# Substitutions in a minibinder against a cyclic nucleotide-binding domain protein

The surface covered by the binder is a largely helical face of a cyclic nucleotide-binding domain protein from Alphaproteobacteria. It runs from a patch of phenylalanine and leucine side chains, along an alanine-rich stretch of helix, to a region where a methionine lies among charged residues. The 94-residue minibinder lay across this face mainly through its third helix, with additional contacts from its second.

Target sequence: MLPEPYDLLPTTALSPQSVAAGDVLFRQGTRTRGLYVLKSGRVHLERVGPNGERLIIHRAGPGTSFAEASVFSERYHCDAIIMDAGELVRIDKSAVLAAFGNPDFARAYACLAAQQVQAHRQIMEIVGIRRAEDRVMAGIVAGFLDGTVVDFAVRLQLTQETTYRALRALVEAGRVINPSRGTYRLA

Starting binder sequence: HKLTKKEFKKFLDNFMKELEELHKEAAKKFGEEYLSLVSDDDIKDLRFLKKSLVKNFDKAKDQAKEFVRFFRGLMKAFKELYDDFEKLEKRRKR

This is the structural model for those sequences.
Amino acid sequence: MLPEPYDLLPTTALSPQSVAAGDVLFRQGTRTRGLYVLKSGRVHLERVGPNGERLIIHRAGPGTSFAEASVFSERYHCDAIIMDAGELVRIDKSAVLAAFGNPDFARAYACLAAQQVQAHRQIMEIVGIRRAEDRVMAGIVAGFLDGTVVDFAVRLQLTQETTYRALRALVEAGRVINPSRGTYRLA
Amino acid sequence: HKLTKKEFKKFLDNFMKELEELHKEAAKKFGEEYLSLVSDDDIKDLRFLKKSLVKNFDKAKDQAKEFVRFFRGLMKAFKELYDDFEKLEKRRKR
Repeated sequence: MLPEPYDLLPTTALSPQSVAAGDVLFRQGTRTRGLYVLKSGRVHLERVGPNGERLIIHRAGPGTSFAEASVFSERYHCDAIIMDAGELVRIDKSAVLAAFGNPDFARAYACLAAQQVQAHRQIMEIVGIRRAEDRVMAGIVAGFLDGTVVDFAVRLQLTQETTYRALRALVEAGRVINPSRGTYRLA
Repeated sequence: HKLTKKEFKKFLDNFMKELEELHKEAAKKFGEEYLSLVSDDDIKDLRFLKKSLVKNFDKAKDQAKEFVRFFRGLMKAFKELYDDFEKLEKRRKR
């Protein structure tokens, strides 16, 4: 099942693909082919930094799409590296561009853009909270702790140390429970 | 009432002009922190959407007023995001 709006595409637009850990799905600077929906496995989007170091700019998990910008760009801006073996679907950019002729697809795509802007606004509101403990609490309430604490800390613009310290304080105060390693929920 | 194709195109052209101006200003003022959230490609996507809606007006005309309300809401959201960045910048200068 594809996420909106790509669930409106005909099956002929979909190219299923099996991938193995270590595979390079695409390289920075190569001509774009389309975007991807990950069904299983794990993908990192990476760039080479100014000192030659590799930077992970995004981590994609099952049920999500990535490389959406490829629809309107000529070349990929990052490498996509398969971390865990899995299944994915490539959606060719020509198919996405053709789908804009369908008003239902165009409306669904526009709705996705609006949702993304509202999500960005929520992040900006939370990042503006000065006290780290309050910011972490707000992030948990908003559902931004949906993966690792490391990724959560980045979204909140806090160091890992500060984030863990705030989580520990919230657990000690009884406002958050820690039922297993790396998992936190409201009490 | 019902919008003509000409009225719908004029609305969407004005929307894109205003959005592109806001985007340029935000990119200049807030830099990569803003661009990491609203990329140039996001703006290109909306430009393509506008062209497609106008080109396919006959298929979309029953929904035209809904699209107008939607794009007005979207412009408001972009302006509020800009304001959020201004507030954050002011807080960081303290």

All structures and changes in binding described here were predicted by computation, and none was measured experimentally. Each variant carried one substitution and was compared with the incumbent, the best design up to that point.

## The binder's C-terminal end

The first variant was D84N. Binder Asp84, late in helix 3, formed a salt bridge with target Arg121 and rested against target Met124. Predicted binding was reduced, and the binder could no longer be placed reliably on the target. Because asparagine is nearly the same size as aspartate but neutral, the likely cause was the loss of negative charge opposite the arginine.

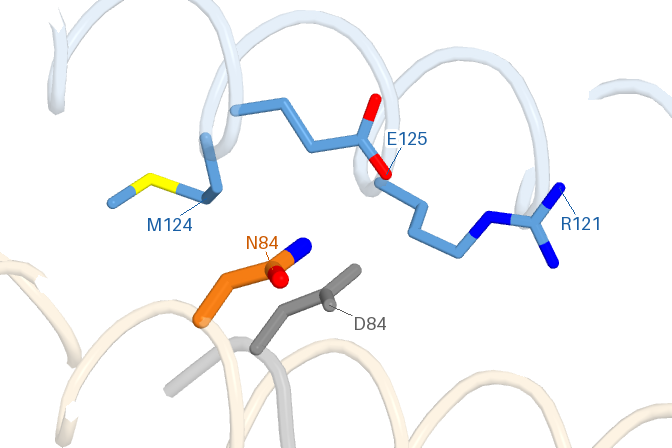
The D84N site with target Arg121, Met124 and Glu125, showing the old side chain in gray, the new one in orange and target residues in blue. In every panel, a dashed line is a polar contact in that particular model; the text counts only contacts that most of the models share.

R94Y altered the binder's terminal residue, a loop arginine whose positive charge lay close to that of target Arg130. This left predicted binding essentially unchanged, and the substitution was not kept. The tyrosine made no persistent contact with the target. A chain end can often move away from a like charge, so there may have been little repulsion to relieve.

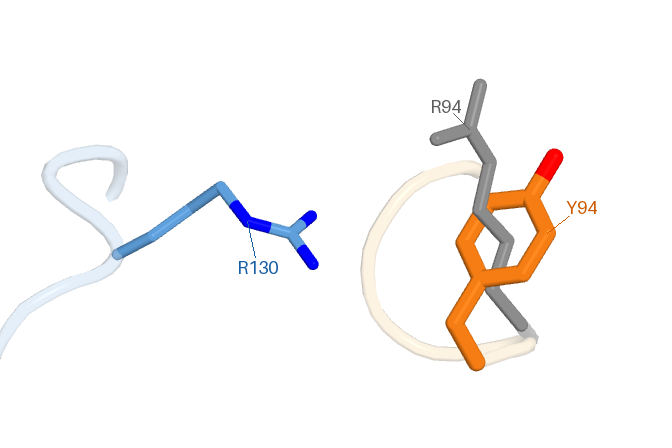
R94Y shown with target Arg130.

In L88I, an isomer replaced the helix 3 leucine that lay against target Met124 and Val127. The variant showed reduced predicted binding and gave no dependable bound structure from which to read new contacts. Isoleucine branches closer to the backbone than leucine does, which may have suited either the helix or this hydrophobic contact less well.

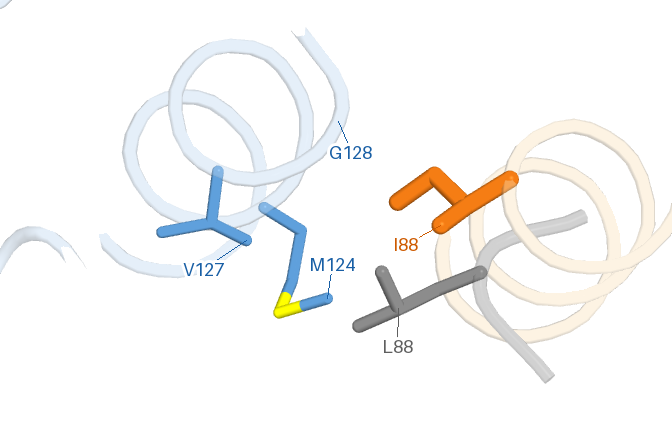
L88I beside target Met124, Val127 and Gly128.

## The middle of helix 3

E66Y put an aromatic ring in place of binder Glu66, which only grazed target Arg107. Predicted binding was reduced relative to the starting design. No reliable arrangement of the two chains emerged, and so faint an original contact does not explain the loss. One possibility is that this peripheral position favors a flexible, well-hydrated side chain.

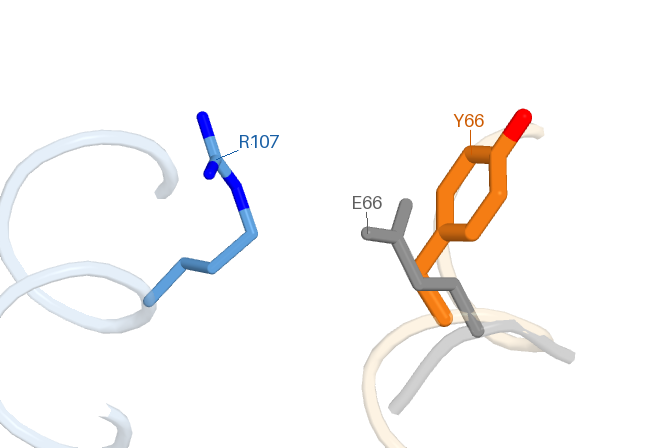
E66Y near target Arg107, with the variant superimposed on the incumbent's pose.

Binder Lys59, which leaned on target Pro103, was exchanged for valine in K59V. The substitution reduced predicted binding and left the binder's position uncertain. Valine may have been too short to reach the proline as the lysine's methylene chain had, and it is also less favorable in a helix.

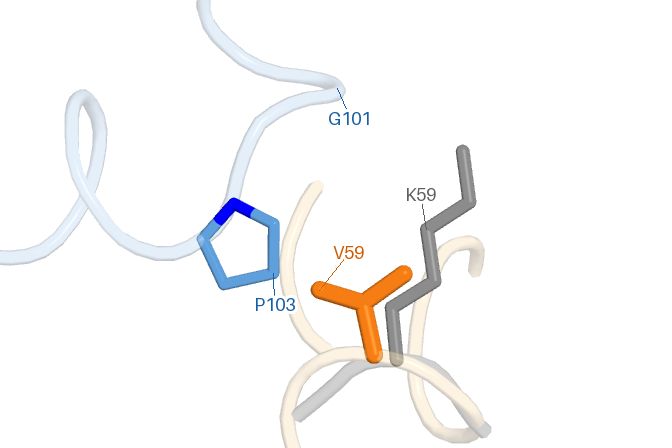
K59V overlaid on the incumbent's pose, with target Gly101 and Pro103.

F70I changed a central residue of the interface, binder Phe70, whose ring covered target Ala110, Cys111 and Ala114. Predicted binding was greatly improved, and this variant became the incumbent. Ile70 sat against target Arg107, Ala110 and Cys111. Further along the helix, binder Leu74, Ala77 and Leu81 gained contacts with target Ala113, Gln118 and Val117, respectively. Toward the edges, binder Ala60 parted from target Pro103, binder Asp84 from target Met124, and binder Leu88 from target Val127. The pattern suggests that the bulky ring had held the helices apart and that a smaller aliphatic group let their middles settle together.

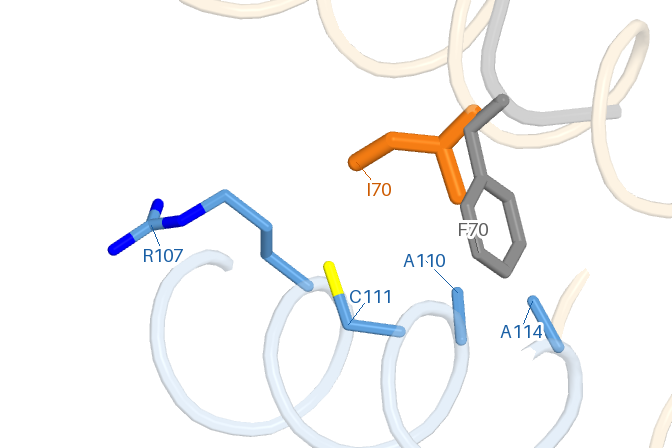
F70I facing target Arg107, Ala110, Cys111 and Ala114.

E66L was made in this new background, where binder Glu66 both lay along target Arg107 and formed a salt bridge with it. A large reduction in predicted binding followed, and the complex could not be modelled with confidence. Leucine cannot form that ion pair, and it probably also placed a nonpolar group at a site better served by a hydrophilic one, as the tyrosine variant had suggested.

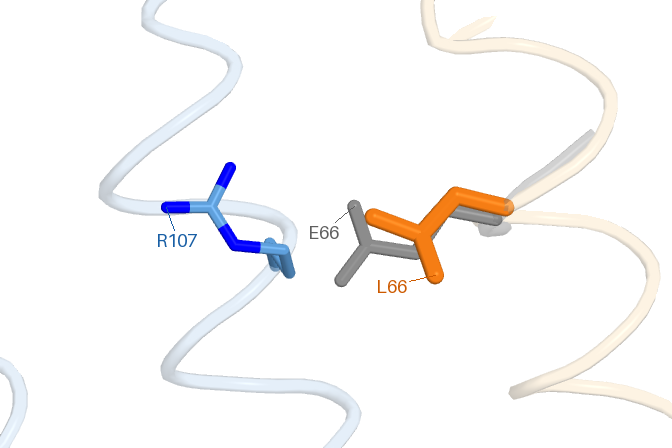
E66L and target Arg107, with the variant laid onto the incumbent's pose.

L53A trimmed a helix 3 leucine that made only marginal contact with target Ala106. Predicted binding was reduced. Ala53 had no consistent partner on the target, and binder Ser52 no longer packed against target Phe100. Binder Ala60 and Leu88 recovered their earlier contacts and binder Gln63 gained a hydrogen bond to target Asp104, but these evidently did not compensate. The leucine may have mattered indirectly, by supporting the binder's own fold.

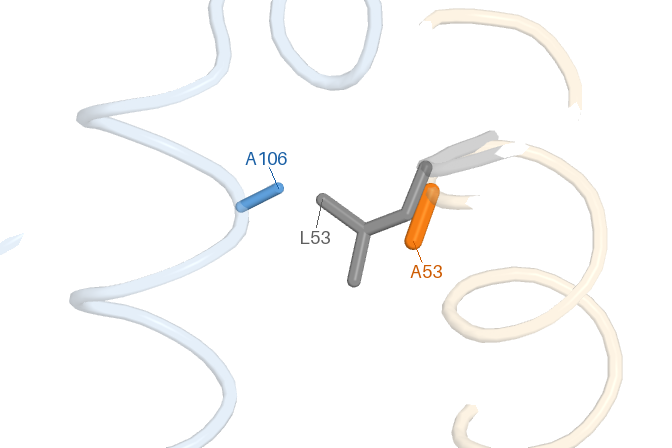
L53A shown with target Ala106.

## Acidic residues facing target Arg121

E80D shortened binder Glu80, a helix 3 residue that packed against target Arg121 and paired with its charge. There was no appreciable change in predicted binding, so the glutamate stayed. Asp80 preserved both the packing and the salt bridge, suggesting that either length of acidic side chain could reach the flexible arginine.

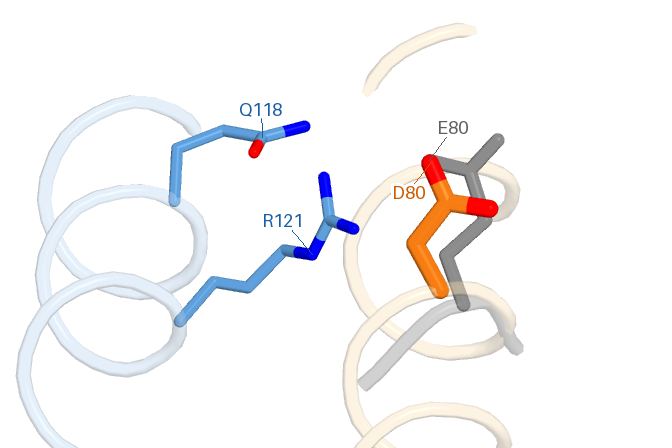
E80D with target Gln118 and Arg121.

The opposite exchange, D84E, was made one helical turn away, where binder Asp84 now contacted the target only through its salt bridge with Arg121. Predicted binding improved, and the substitution was carried forward with F70I. Glu84 retained the bridge and packed against target Arg121, Met124 and Glu125, despite the like charge of the last. Binder Glu33 also reached target Met124, and binder Gln63 hydrogen-bonded to target Asp104. In exchange, binder Glu66 and Glu80 lost their salt bridges, and binder Asn56 lost touch with target Gly101. The extra methylene probably added packing while keeping the charge that D84N had removed.

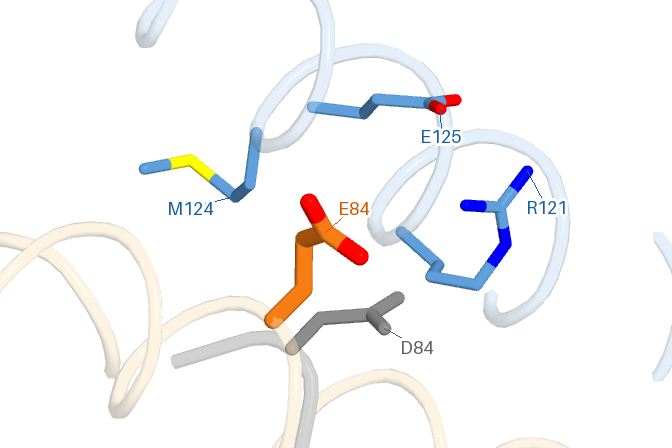
D84E among target Arg121, Met124 and Glu125.

## The target's aromatic patch and neighboring helix

D45G removed the side chain of binder Asp45, which sat early in helix 3 against target Phe72. The result was improved predicted binding, making D45G/F70I/D84E the incumbent. Gly45 itself only brushed target Phe72 and Tyr109. Nearby, however, hydrogen bonds formed from binder Asp41 to target His77 and from binder Lys44 to target Ser73, while that from binder Ser52 to the backbone of target Phe100 disappeared. Glycine usually destabilizes a helix. Here that cost was plausibly outweighed by removing a carboxylate from an aromatic surface and letting its neighbors approach.

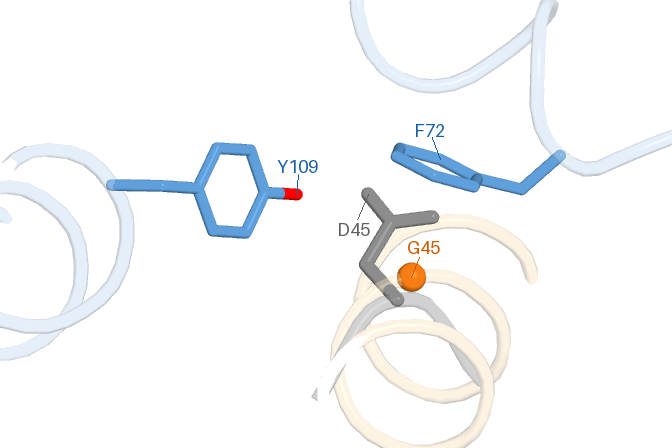
D45G next to target Phe72 and Tyr109.

I70V took one carbon from binder Ile70, which touched target Arg107, Ala110 and Cys111. Predicted binding stayed about the same, and isoleucine was retained. Val70 held on to the alanine and cysteine but not the arginine, and the hydrogen bonds from binder Asp41 and Lys44 to target Ser73 were lost. Both compact, branched residues thus appeared to fit a site where phenylalanine had probably been too large.

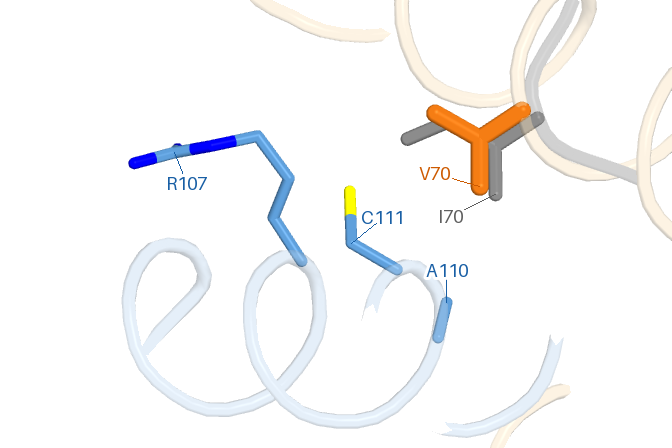
I70V opposite target Arg107, Ala110 and Cys111.

F48W enlarged the helix 3 ring that nestled among target Phe72, Leu97 and Phe100. With predicted binding effectively unchanged, the incumbent stood. Trp48 kept these partners and added a hydrogen bond to the backbone of target Leu97, and binder Asn56 regained target Gly101. Binder Asp41 and Lys44 again lost their hydrogen bonds to target Ser73, so the gains and losses may have cancelled.

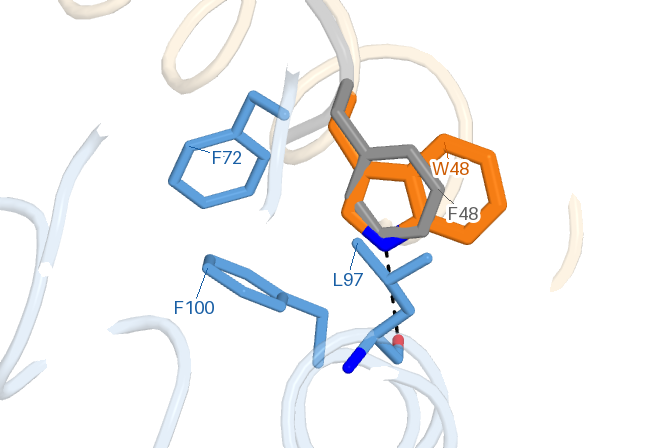
F48W with target Phe72, Leu97 and Phe100.

## Helix 2 and the flanks of helix 3

L37Y replaced a helix 2 leucine that lay against target His120 and Met124 and hydrogen-bonded to the histidine through its own backbone. Predicted binding was little changed, and the variant was not adopted. Tyr37 maintained those interactions and extended to target Ile123, while binder Glu33 lost its contact with target Met124. The site seemed to have room for a ring without gaining from one.

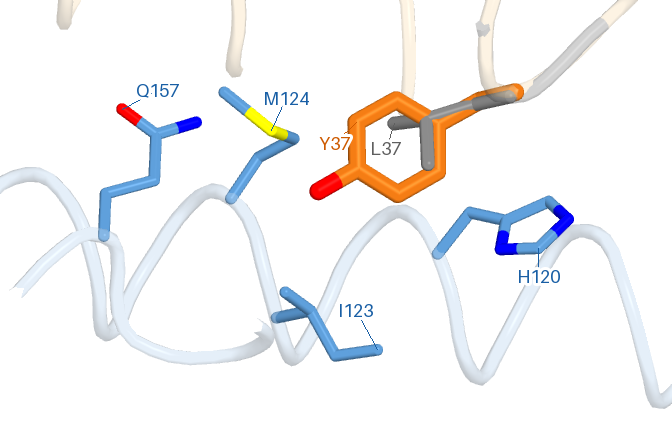
L37Y near target His120, Ile123, Met124 and Gln157.

A77Q introduced a longer, polar side chain at binder Ala77, which faced target Val117 and Gln118 from helix 3. The variant roughly matched the incumbent in predicted binding and was set aside. Gln77 touched the same residues, suggesting that its added length contributed little. Binder Glu84 lost its salt bridge with target Arg121 at no evident cost, so that ion pair may not have been essential in this background.

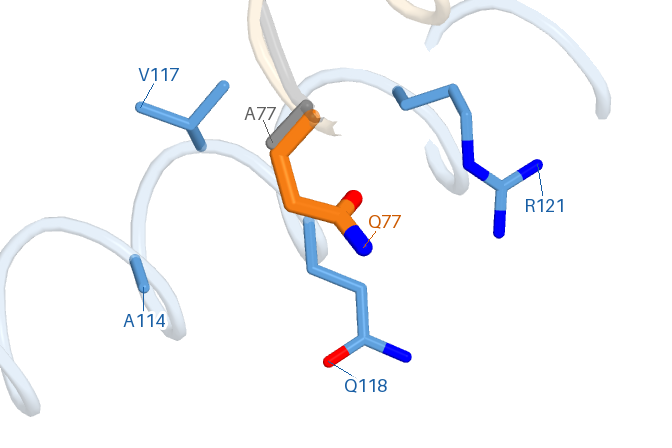
A77Q with target Ala114, Val117, Gln118 and Arg121.

In L37F, phenylalanine took the place of binder Leu37 against target His120 and Met124. No clear change in predicted binding resulted, and leucine was kept. Phe37 reproduced the packing and the backbone hydrogen bond, although binder Glu33 and Glu84 both lost contact with target Met124. As with tyrosine, the tolerance may reflect a hydrogen bond that needs no particular side chain, together with packing that several large residues can supply.

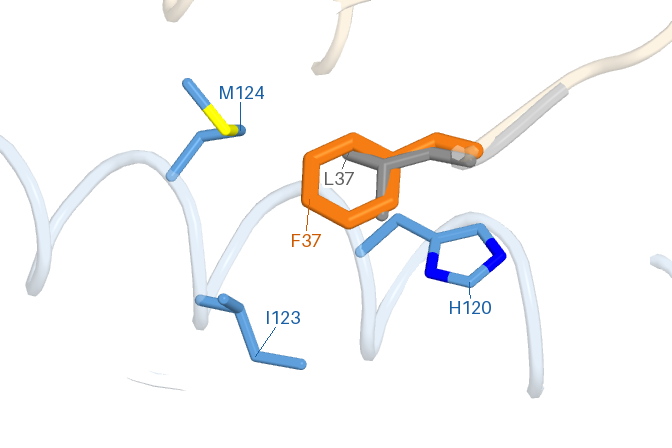
L37F beside target His120, Ile123 and Met124.

E66K reversed the charge of binder Glu66, which in this incumbent still rested on target Arg107 but no longer formed a salt bridge with it. Predicted binding was about unchanged, and the substitution was not carried forward. Lys66 made only glancing contact with the arginine. Negative charge was apparently dispensable here, and hydrophilic character may explain why lysine was tolerated when tyrosine and leucine were not. That inference is tentative, because each was tested in a different background.

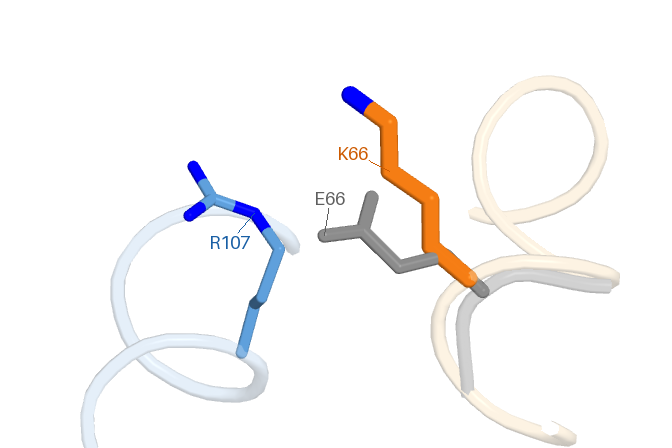
E66K shown with target Arg107.

## The interface as a whole

The best design overall was D45G/F70I/D84E, which had a confidently modelled interface and greatly improved predicted binding relative to the start.

Final binder sequence: HKLTKKEFKKFLDNFMKELEELHKEAAKKFGEEYLSLVSDDDIKGLRFLKKSLVKNFDKAKDQAKEFVRIFRGLMKAFKELYDEFEKLEKRRKR

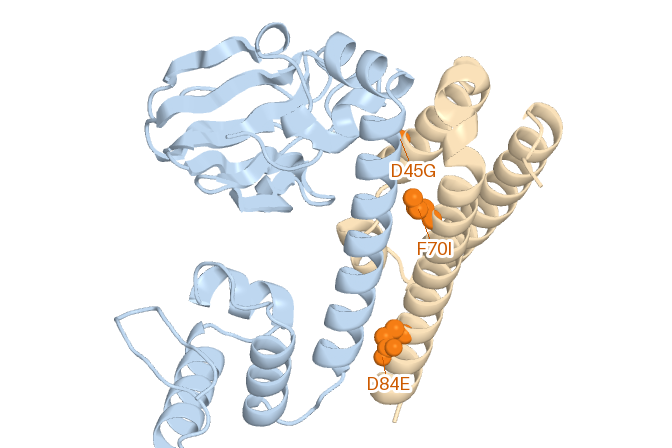
The whole final complex, with the target in pale blue, the binder in pale orange and the side chains that differ from the start as orange spheres.

The predictions favored a long binder helix with a hydrophobic face fitted closely to the target. At one end, binder Phe48 and Leu49 covered the patch around target Phe100, with tryptophan also accepted at position 48. Glycine was preferred to aspartate at binder position 45, beside target Phe72. In the center, binder position 70 was best served by a compact aliphatic residue, isoleucine or valine, with binder Leu74, Phe78 and Leu81 continuing the nonpolar stripe. At the other end, the predictions favored glutamate at binder position 84, facing target Arg121 and Met124, and leucine over isoleucine at position 88. Binder positions 37, 77, 80 and 94 tolerated the alternatives tried without benefiting from them.

On the same computed evidence, the features to avoid in the binder were a bulky ring at position 70, a neutral amide at 84, tyrosine or leucine in place of a charged residue at 66, and shorter replacements for Leu53 or Lys59.